Designing a nanobody against a putative addiction module antidote protein

One tyrosine stands out at this site on a putative addiction module antidote protein from Chlamydiota. It lies at the end of a helical run of phenylalanine and leucine side chains, beside a surface rich in aspartate and glutamate. The binder is a nanobody of 126 residues.

The target sequence, possibly a single domain of the protein: MTKKHRKFTQLLDEYLKDEQFAADFLSQALEEEDFSTFLLSLKDIIRVHGSVKSVAEKAHISRSTIYNLFSENSNPELKTILTLLHAIGYELRVTKKTEAAA

The starting nanobody: QVQLVESGGGLVQAGGSLRLSCAVSGRISSAYAPGWFRQAPGKEREFVATISRRLGLELYADSVKGRFTISRDTAKNMVFLQMNSLKIEDTALYYCAVNGGGGGFEAILRGTKLYWGQGTQVTVSS

A model of the two together, with the target as the first chain:
């Protein structure tokens, strides 16, 4: 990772300290059809809201399970995702999709 | 397939303002996320601003925060960058970019798999 890429990550992390921004960021990522982007967003949220250690303890799963979520070929179960979200204080809501905005 | 055309660049005195426009066309998902980047001579292309499609989350590089505003007109597939209080350091070729594959907002920040325009030159003089 170049110094420029590390600066972009630091910028994002500063924005993610705002709880409303973080929630909206994750919600926006979930609306994207690229699941790998959602997993990267979840990684960012876990990093900002705590440590992998603390999240693993709250979720009652291994640290290796959390690290494996961020591997290139990860396909985590929905239950695992929900458990992680709840551990960091987030929840999912299902709403009926409205007509696509132009 | 995806076409981006920037306009609105030019020569302006320090302290002045410019408004850049980017027309987006072609085969692109309505969920695309746009961004602005810039490249000064001899330097790497750097991120300037992005806006999320639905929620309107705005994110700016520190060097432009408070001076630049990104916006979009989804009905016309237009993206804008309002640049105020311009500094000599803002001189660069400004690029519009989009991620058309749904990677969106984060793909802009990470600079991966983007479609790029040709750029529009902004020159700020003293």
């Amino acid at each position: 990772m170049t110094k420029k890429h590390r600066k972009f990550t630091q910028l994002l992390d500063e924005y993610l300290k705002d709880e409303q921004f973080a929630a909206d960021f994750l919600s926006q990522a979930l609306e994207e059809e690229d699941f790998s982007t959602f997993l990267l967003s979840l990684k960012d949220i876990i990093r900002v809201h705590g440590s992998v250690k603390s999240v693993a303890e709250k979720a009652h799963i291994s640290r290796s399970t959390i690290y494996n979520l961020f591997s290139e070929n990860s396909n985590p179960e929905l239950k695992t995702i929900l458990t992680l979200l709840h551990a960091i204080g987030y929840e999912l809501r299902v709403t009926k999709k409205t007509e696509a905005a132009a | 397939q995806v076409q981006l055309v920037e306009s609105g660049g030019g020569l302006v005195q320090a302290g002045g303002s410019l408004r850049l426009s980017c027309a987006v066309s072609g085969r692109i998902s309505s969920a695309y996320a746009p961004g602005w980047f810039r490249q000064a001579p001899g330097k790497e292309r750097e991120f300037v601003a992005t806006i999320s499609r639905r929620l309107g989350l705005e994110l700016y590089a520190d060097s432009v925060k408070g001076r630049f505003t990104i916006s979009r007109d989804t009905a016309k597939n237009m993206v804008f960058l309002q640049m105020n209080s311009l500094k000599i350091e803002d001189t660069a070729l400004y690029y519009c970019a989009v991620n058309g594959g749904g990677g969106g907002f984060e793909a802009i920040l990470r600079g991966t798999k983007l479609y790029w325009g040709q750029g529009t030159q902004v020159t700020v003089s003293s």

Numbering runs sequentially along each chain and follows no antibody scheme. Every structure and outcome here is a prediction, made by evaluating modelled interfaces, and none is measured.

At the start, the nanobody's framework meets the target's Phe8, Leu11 and that tyrosine, Tyr15. Its CDR2 loop reaches from the target's Leu11 to Glu31, while CDR3 covers Leu12, Phe21, Phe25, Thr37, Leu40 and Asp44. Each mutant is built on the current lead and compared with it. Changed residues always belong to the binder, and the partners they touch belong to the target.

We begin with Glu106→Tyr in CDR3. The glutamate lies against Phe25 and Thr37, close to the like charge of Asp44. The mutant ranks better and becomes the current lead. Tyrosine keeps both packing partners, adds Leu12 and Leu40, and hydrogen-bonds to Asp44. Elsewhere, the binder's Ser52 gains a hydrogen bond to Gln28 and its Arg53 reaches Glu32. The likely lesson is that a greasy pocket edged by a carboxylate suits a ring with a donor at its tip better than a second acid.

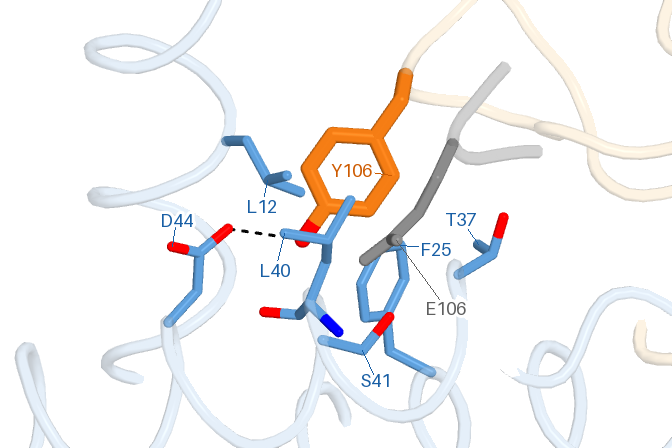
Glu106→Tyr among Leu12, Phe25, Thr37, Leu40 and Asp44, with the old side chain gray, the new one orange and target residues blue. In every panel, a dashed line is a polar contact in that particular model; the discussion ignores those that don't recur across predictions.

Next come Arg53→Glu, Leu59→Met and Tyr106→Phe together. In CDR2, Arg53 forms salt bridges with Glu32 and Glu33, and Leu59 rests on Tyr15 and Phe21; Tyr106 fills the pocket just described. This mutant ranks far worse, and it yields no reliable binding pose. Reversing a charge beside glutamates and removing the hydroxyl that meets Asp44 are both plausible costs, but the three changes cannot be separated.

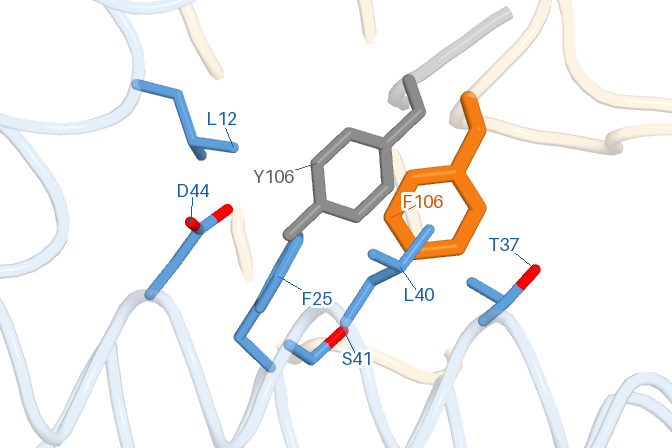
Tyr106→Phe near Phe25, Leu40 and Asp44, with the mutant laid onto the earlier design's pose.

Ser52→Asp alters a small CDR2 residue that touches Gln28 and hydrogen-bonds to it. The result underperforms in silico by a wide margin. Aspartate keeps the hydrogen bond, yet the pose shifts, and the binder loses the contacts of Arg53 with Glu32 and Leu57 with Asp24. A negative charge is probably unwelcome on a helix carrying Asp24, Glu31 and Glu32.

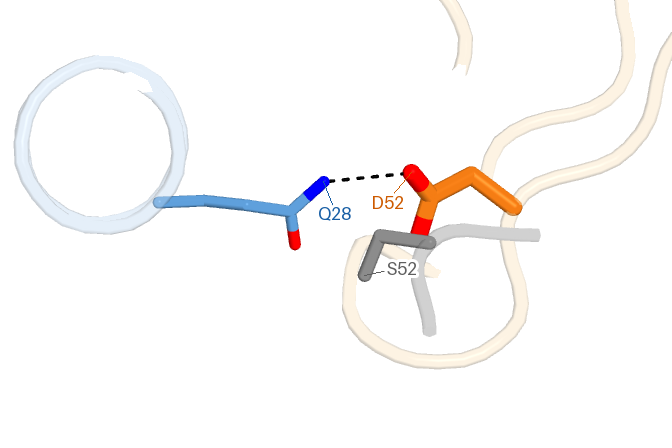
Ser52→Asp beside the target's Gln28.

Gly111→Asp adds a side chain at a CDR3 position with no lasting target contact. The ranking is about the same, so the lead stays. The aspartate forms a salt bridge with Lys4, while the binder's Arg53 loses its bridge to Glu32. The two may offset each other, or such exposed pairs may simply be worth little.

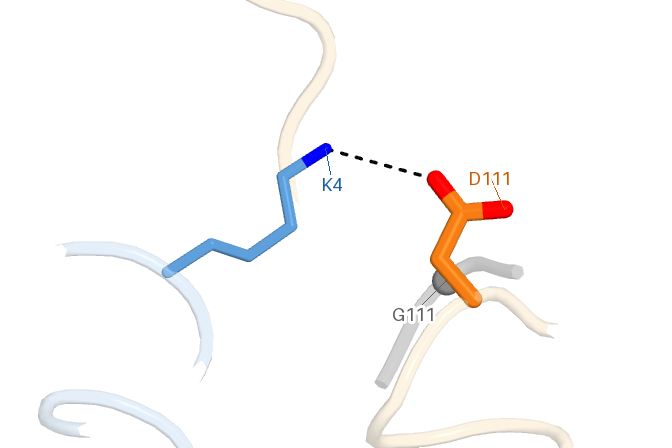
Gly111→Asp with the target's Lys4.

Consider Ser52→His, Arg54→Lys and Tyr106→His. The old residues supply the hydrogen bond to Gln28, a salt bridge with Glu31, and the ring that reaches Asp44. Together the changes rank far worse, and the complex cannot be modelled with confidence. Histidine may be too bulky at 52 or too short and polar at 106, though no single change can be blamed.

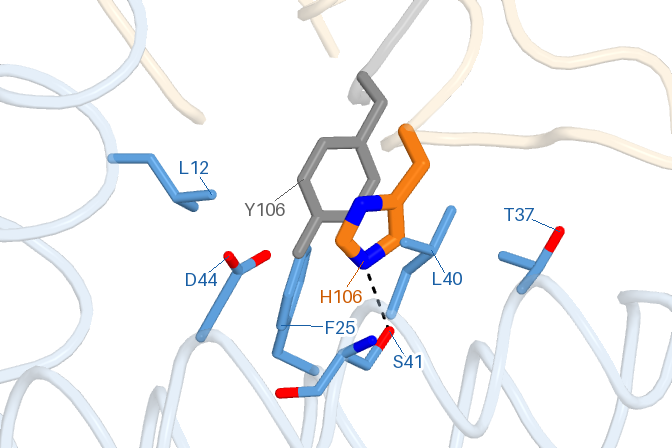
Tyr106→His with the target's Leu12, Phe25, Leu40 and Asp44.

Tyr106→Ser, on its own, replaces the residue spanning Leu12, Phe25, Thr37, Leu40 and Asp44. It ranks worse. Serine only grazes Phe25, Gln28 and Thr37, and the binder's links from Ser52 to Gln28 and Arg53 to Glu32 are lost as well. A hydroxyl apparently needs the ring beneath it, both to fill the pocket and to reach Asp44.

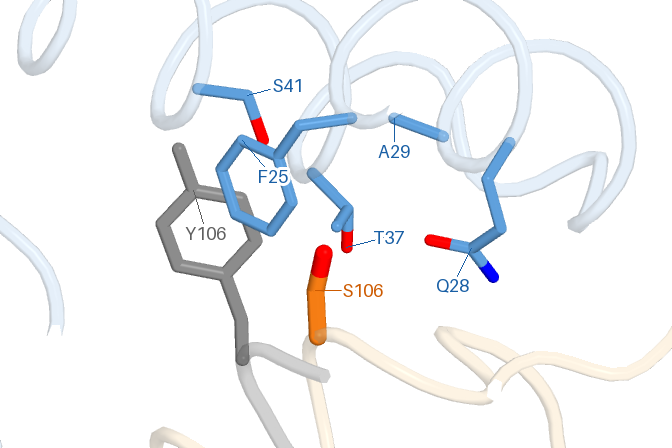
Tyr106→Ser near Phe25, Gln28 and Thr37, with the old binder laid onto the new pose.

Another mutant combines Arg54→Met, Glu58→Asp and Phe105→Leu. Arg54 pairs with Glu31, Glu58 brushes Tyr15 and Phe21, and Phe105 lies on Phe25. In silico, the combination underperforms the lead. Methionine touches Gln28 and Glu31 without a charge to offer, Asp58 makes no steady contact, and Leu105 still meets Phe25, all in a shifted pose. The lost salt bridge and the lost aromatic ring could each contribute.

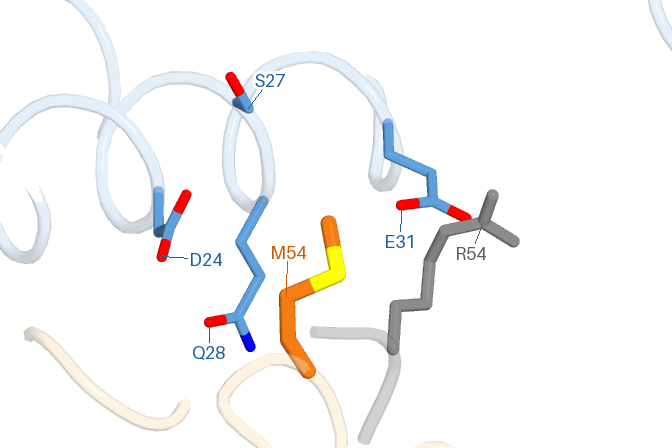
Arg54→Met beside the target's Asp24, Ser27, Gln28 and Glu31.

Now take Ala31→Ile in CDR1 with Leu55→Arg in CDR2. The alanine has no regular partner, and the leucine lies across Asp24, Ser27 and Gln28. This pair outperforms the lead in silico, and both changes are carried forward. Ile31 stays off the target, while Arg55 bridges to both Asp24 and Glu31. The binder's Arg53 and Arg54 give up their salt bridges, and the backbone of its Gly103 gains a hydrogen bond to Asp34. A cation between acids is the natural explanation, although the arginine is not tested alone.

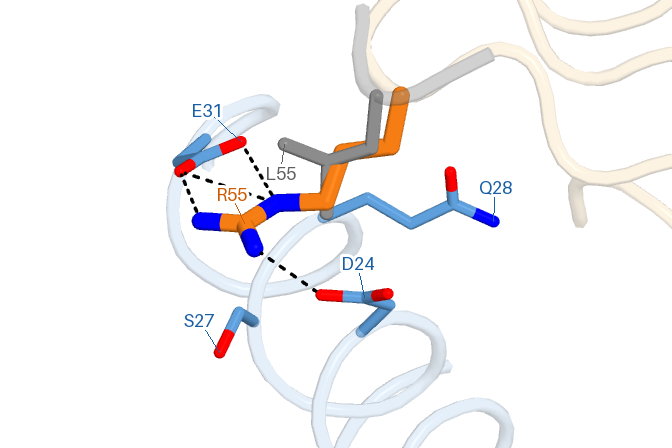
Leu55→Arg among the target's Asp24, Ser27, Gln28 and Glu31.

Ser52→Thr and Arg55→Phe alter the residue that hydrogen-bonds to Gln28 and the one bridging Asp24 and Glu31. The mutant ranks worse. Threonine touches Gln28 without that bond, and phenylalanine lies on Ser27 and Gln28, bonding to the latter through the backbone. The binder's Arg54 recovers its bridge to Glu31, but its Gly103 loses Asp34. Packing seems a poor substitute for polar pairing here, with the caveat that either change could be responsible.

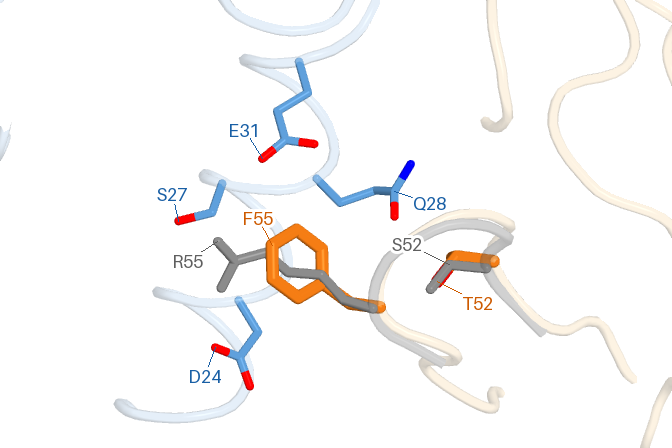
Arg55→Phe and Ser52→Thr with the target's Asp24, Ser27, Gln28 and Glu31.

Ile108→Met exchanges a CDR3 residue that has no consistent contact with the target. The ranking hardly moves, and the lead is kept. Methionine finds no partner either, which fits the lack of effect.

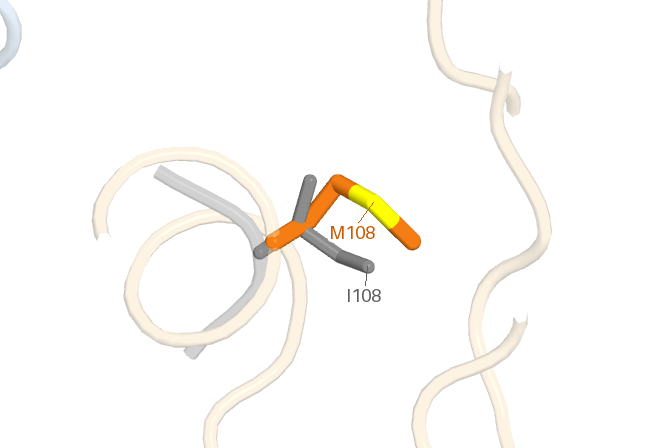
Ile108→Met, with no target residue close enough to be drawn.

Glu58→Thr, Gly102→Pro and Leu109→Gly arrive as a group. Glu58 skims Tyr15 and Phe21, Gly102 skims Asp34, and Leu109 sits against Phe8. The mutant ranks better, making it the current lead with all three changes. Thr58 and Pro102 keep the same faint contacts, and Gly109 only grazes Phe8, but the binder's Leu59 and Phe105 now pack on that ring. Removing the leucine may let them close in, proline may stiffen CDR3, and one less acid may suit an acidic target. The credit belongs to the group.

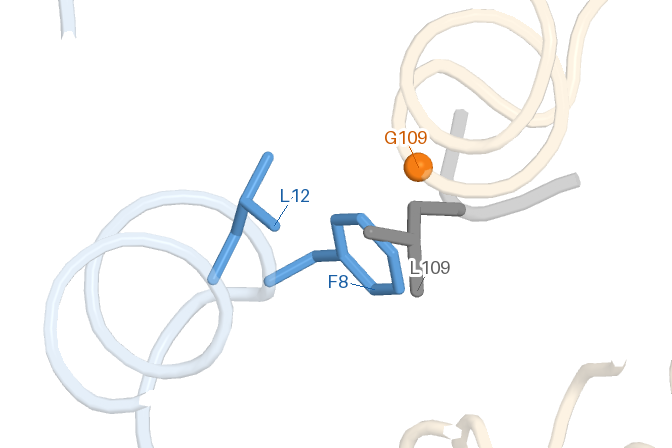
Leu109→Gly near the target's Phe8 and Leu12.

Ile108→Met returns on this new background, where the isoleucine rests on Phe8. The mutant ranks level with the lead and is not adopted. Methionine makes no steady contact, which suggests that the isoleucine's touch on Phe8 contributes little.

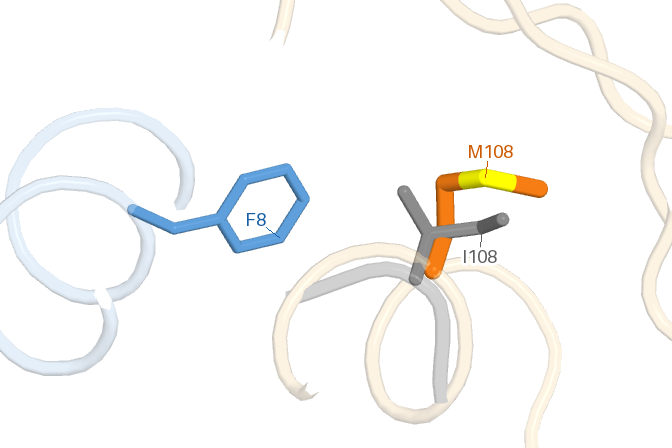
Ile108→Met beside the target's Phe8.

Leu59→Tyr places a ring where leucine nestles among Phe8, Leu11, Leu12 and Tyr15. It ranks far worse. Tyrosine keeps Leu12 and Tyr15 but trades Phe8 and Leu11 for Phe21 and Phe25. A long, flat side chain with a polar tip probably fits this hydrophobic hollow less well than a compact, branched one.

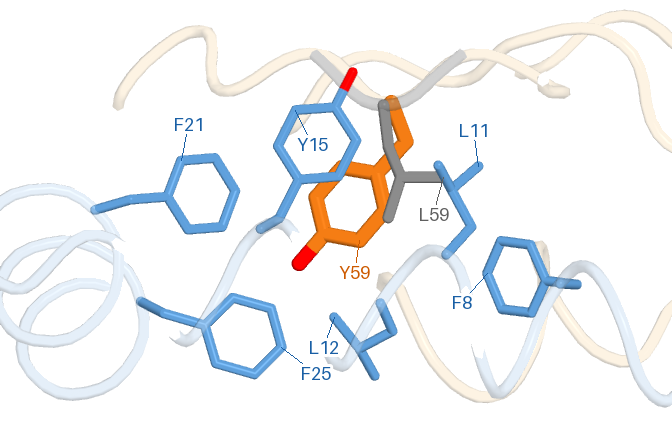
Leu59→Tyr among the target's Phe8, Leu11, Leu12, Tyr15, Phe21 and Phe25.

Arg110→Gly removes a CDR3 side chain that met Leu40 and Asp44 in the starting design but has no stable partner in the current lead. The ranking is essentially unchanged, and the arginine stays. Glycine makes no contact either, so the position appears to have dropped out of the interface.

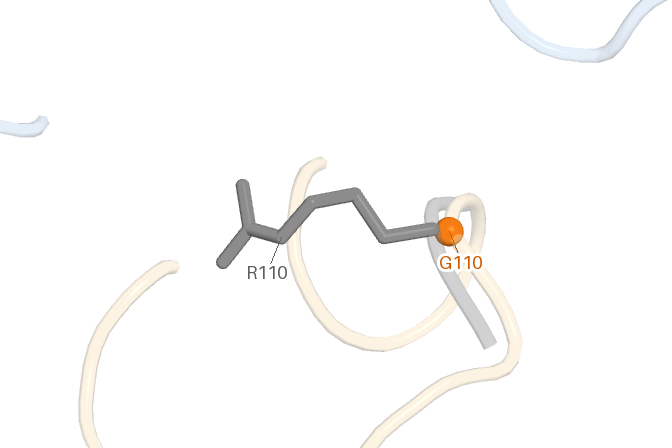
Arg110→Gly, with no target residue near enough to be shown.

Ala107→Ser and Gly111→Asp involve two CDR3 residues, neither in steady contact with the target. The pair underperforms in silico. The new side chains also lack partners, but the binder loses contacts elsewhere: Phe105 with Phe8, Tyr106 with Ser41, and a hydrogen bond from Arg54 to the backbone of Glu31. Nothing at the changed positions explains this, though an indirect effect on loop shape is possible.

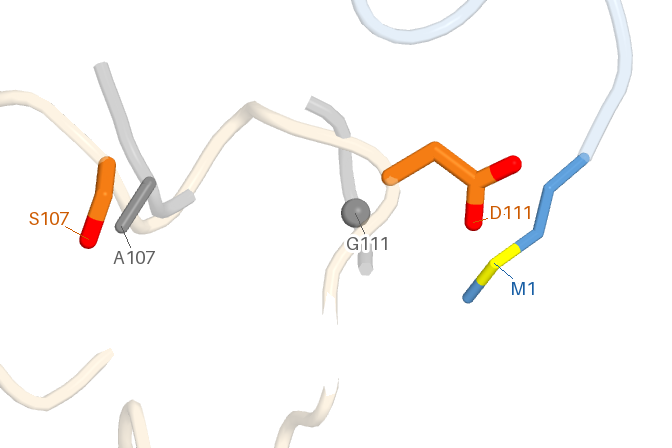
Gly111→Asp and Ala107→Ser with the target's Met1.

Gly111→Asp is then made alone on the same lead, again replacing a glycine without a partner. It ranks about the same and is left out. The aspartate pairs with Lys4, to no evident benefit. This points to Ala107→Ser, alone or in combination, as the source of the previous loss.

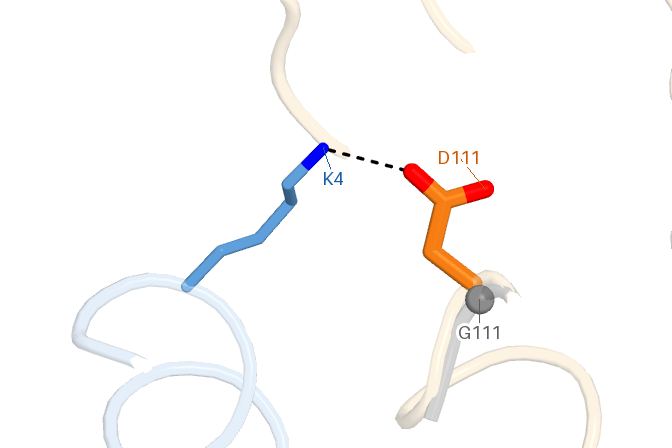
Gly111→Asp next to the target's Lys4.

Ile108→Met and Gly111→Asp are now combined, the isoleucine touching Phe8 and the glycine touching nothing steadily. The mutant ranks on a par with the lead, which is retained. Met108 packs on Phe8 and Asp111 bridges to Lys4, but the binder's Arg45 also comes near that like-charged lysine. Its Phe105 moves from Phe8 to Phe21, and its Arg54 loses the bond to Glu31. These small exchanges may cancel.

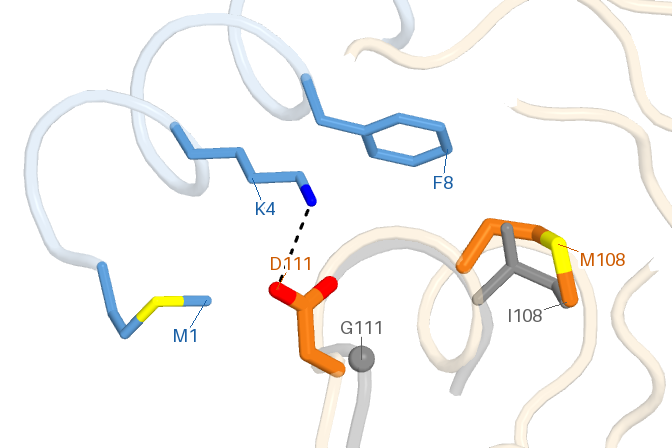
Ile108→Met and Gly111→Asp with the target's Met1, Lys4 and Phe8.

Another group is Thr58→Val, Leu59→Trp and Ile108→Met. Thr58 lightly touches Tyr15 and Phe21, Leu59 occupies its hollow among Phe8, Leu11, Leu12 and Tyr15, and Ile108 meets Phe8. The mutant underperforms heavily in silico. Valine keeps the light contacts, methionine leaves Phe8, and tryptophan holds only Leu12 and Tyr15 as the pose shifts. Since Met108 alone is neutral and tyrosine at 59 is costly, the large ring is the leading suspect, although valine is not excluded.

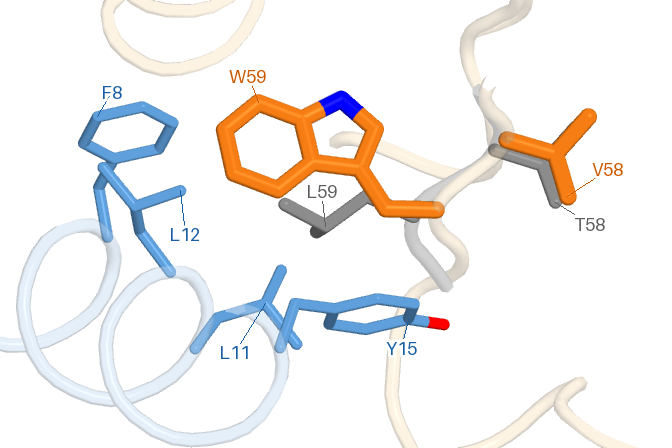
Leu59→Trp and Thr58→Val with the target's Phe8, Leu11, Leu12 and Tyr15.

Arg55→Met and Gly109→Met replace the arginine that bridges Asp24 and Glu31 and the glycine that grazes Phe8. This mutant ranks worse. Met55 lies along Asp24, Ser27 and Gln28 with no salt bridges, Met109 packs on Phe8, and the binder's Arg54 loses its contact with Glu32 and its bond to Glu31. Lost charge pairing is a likely cost, but renewed bulk at 109 may also matter.

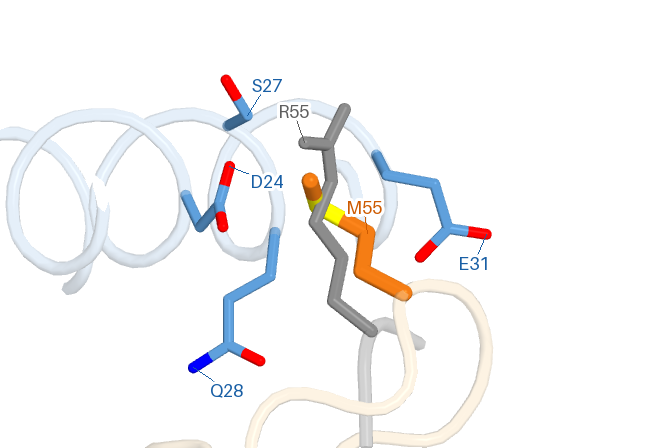
Arg55→Met among the target's Asp24, Ser27, Gln28 and Glu31.

The best design overall carries Ala31→Ile, Leu55→Arg, Glu58→Thr, Gly102→Pro, Glu106→Tyr and Leu109→Gly. It ranks far better than the starting nanobody, and its interface is predicted with confidence.

Its sequence: QVQLVESGGGLVQAGGSLRLSCAVSGRISSIYAPGWFRQAPGKEREFVATISRRRGLTLYADSVKGRFTISRDTAKNMVFLQMNSLKIEDTALYYCAVNGGPGGFYAIGRGTKLYWGQGTQVTVSS

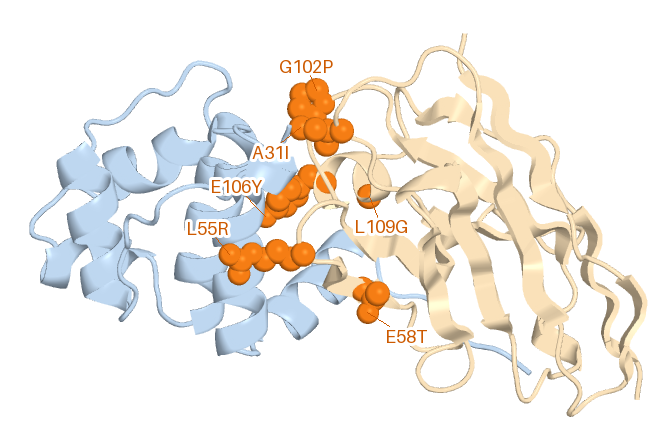
The whole final complex, with the target pale blue, the binder pale orange and the side chains that differ from the start as orange spheres.

What does this target want from a binder? The predictions favor tyrosine at binder position 106, its ring against the target's Leu12, Phe25, Thr37 and Leu40 and its hydroxyl available to Asp44. At 59 they favor a compact leucine among Phe8, Leu11, Leu12 and Tyr15. The binder's Phe47, Leu57 and Phe105 complete the modelled hydrophobic core, with backbone hydrogen bonds from its Tyr60 to Tyr15 and its Gly103 to Asp34, and a salt bridge from its Asp62 to Arg6.

Along the acidic helix, the predictions favor a small, neutral serine at 52 for Gln28 and an arginine at 55 for Asp24 and Glu31, supported by the binder's Arg54. The evidence for the arginines comes only from combined changes. The substitutions tried at 108, 110 and 111 make little predicted difference on their own. The things to avoid are an acid at 52 or 106, a small side chain at 106 and a large ring at 59, and probably also an uncharged residue at 55 or serine at 107.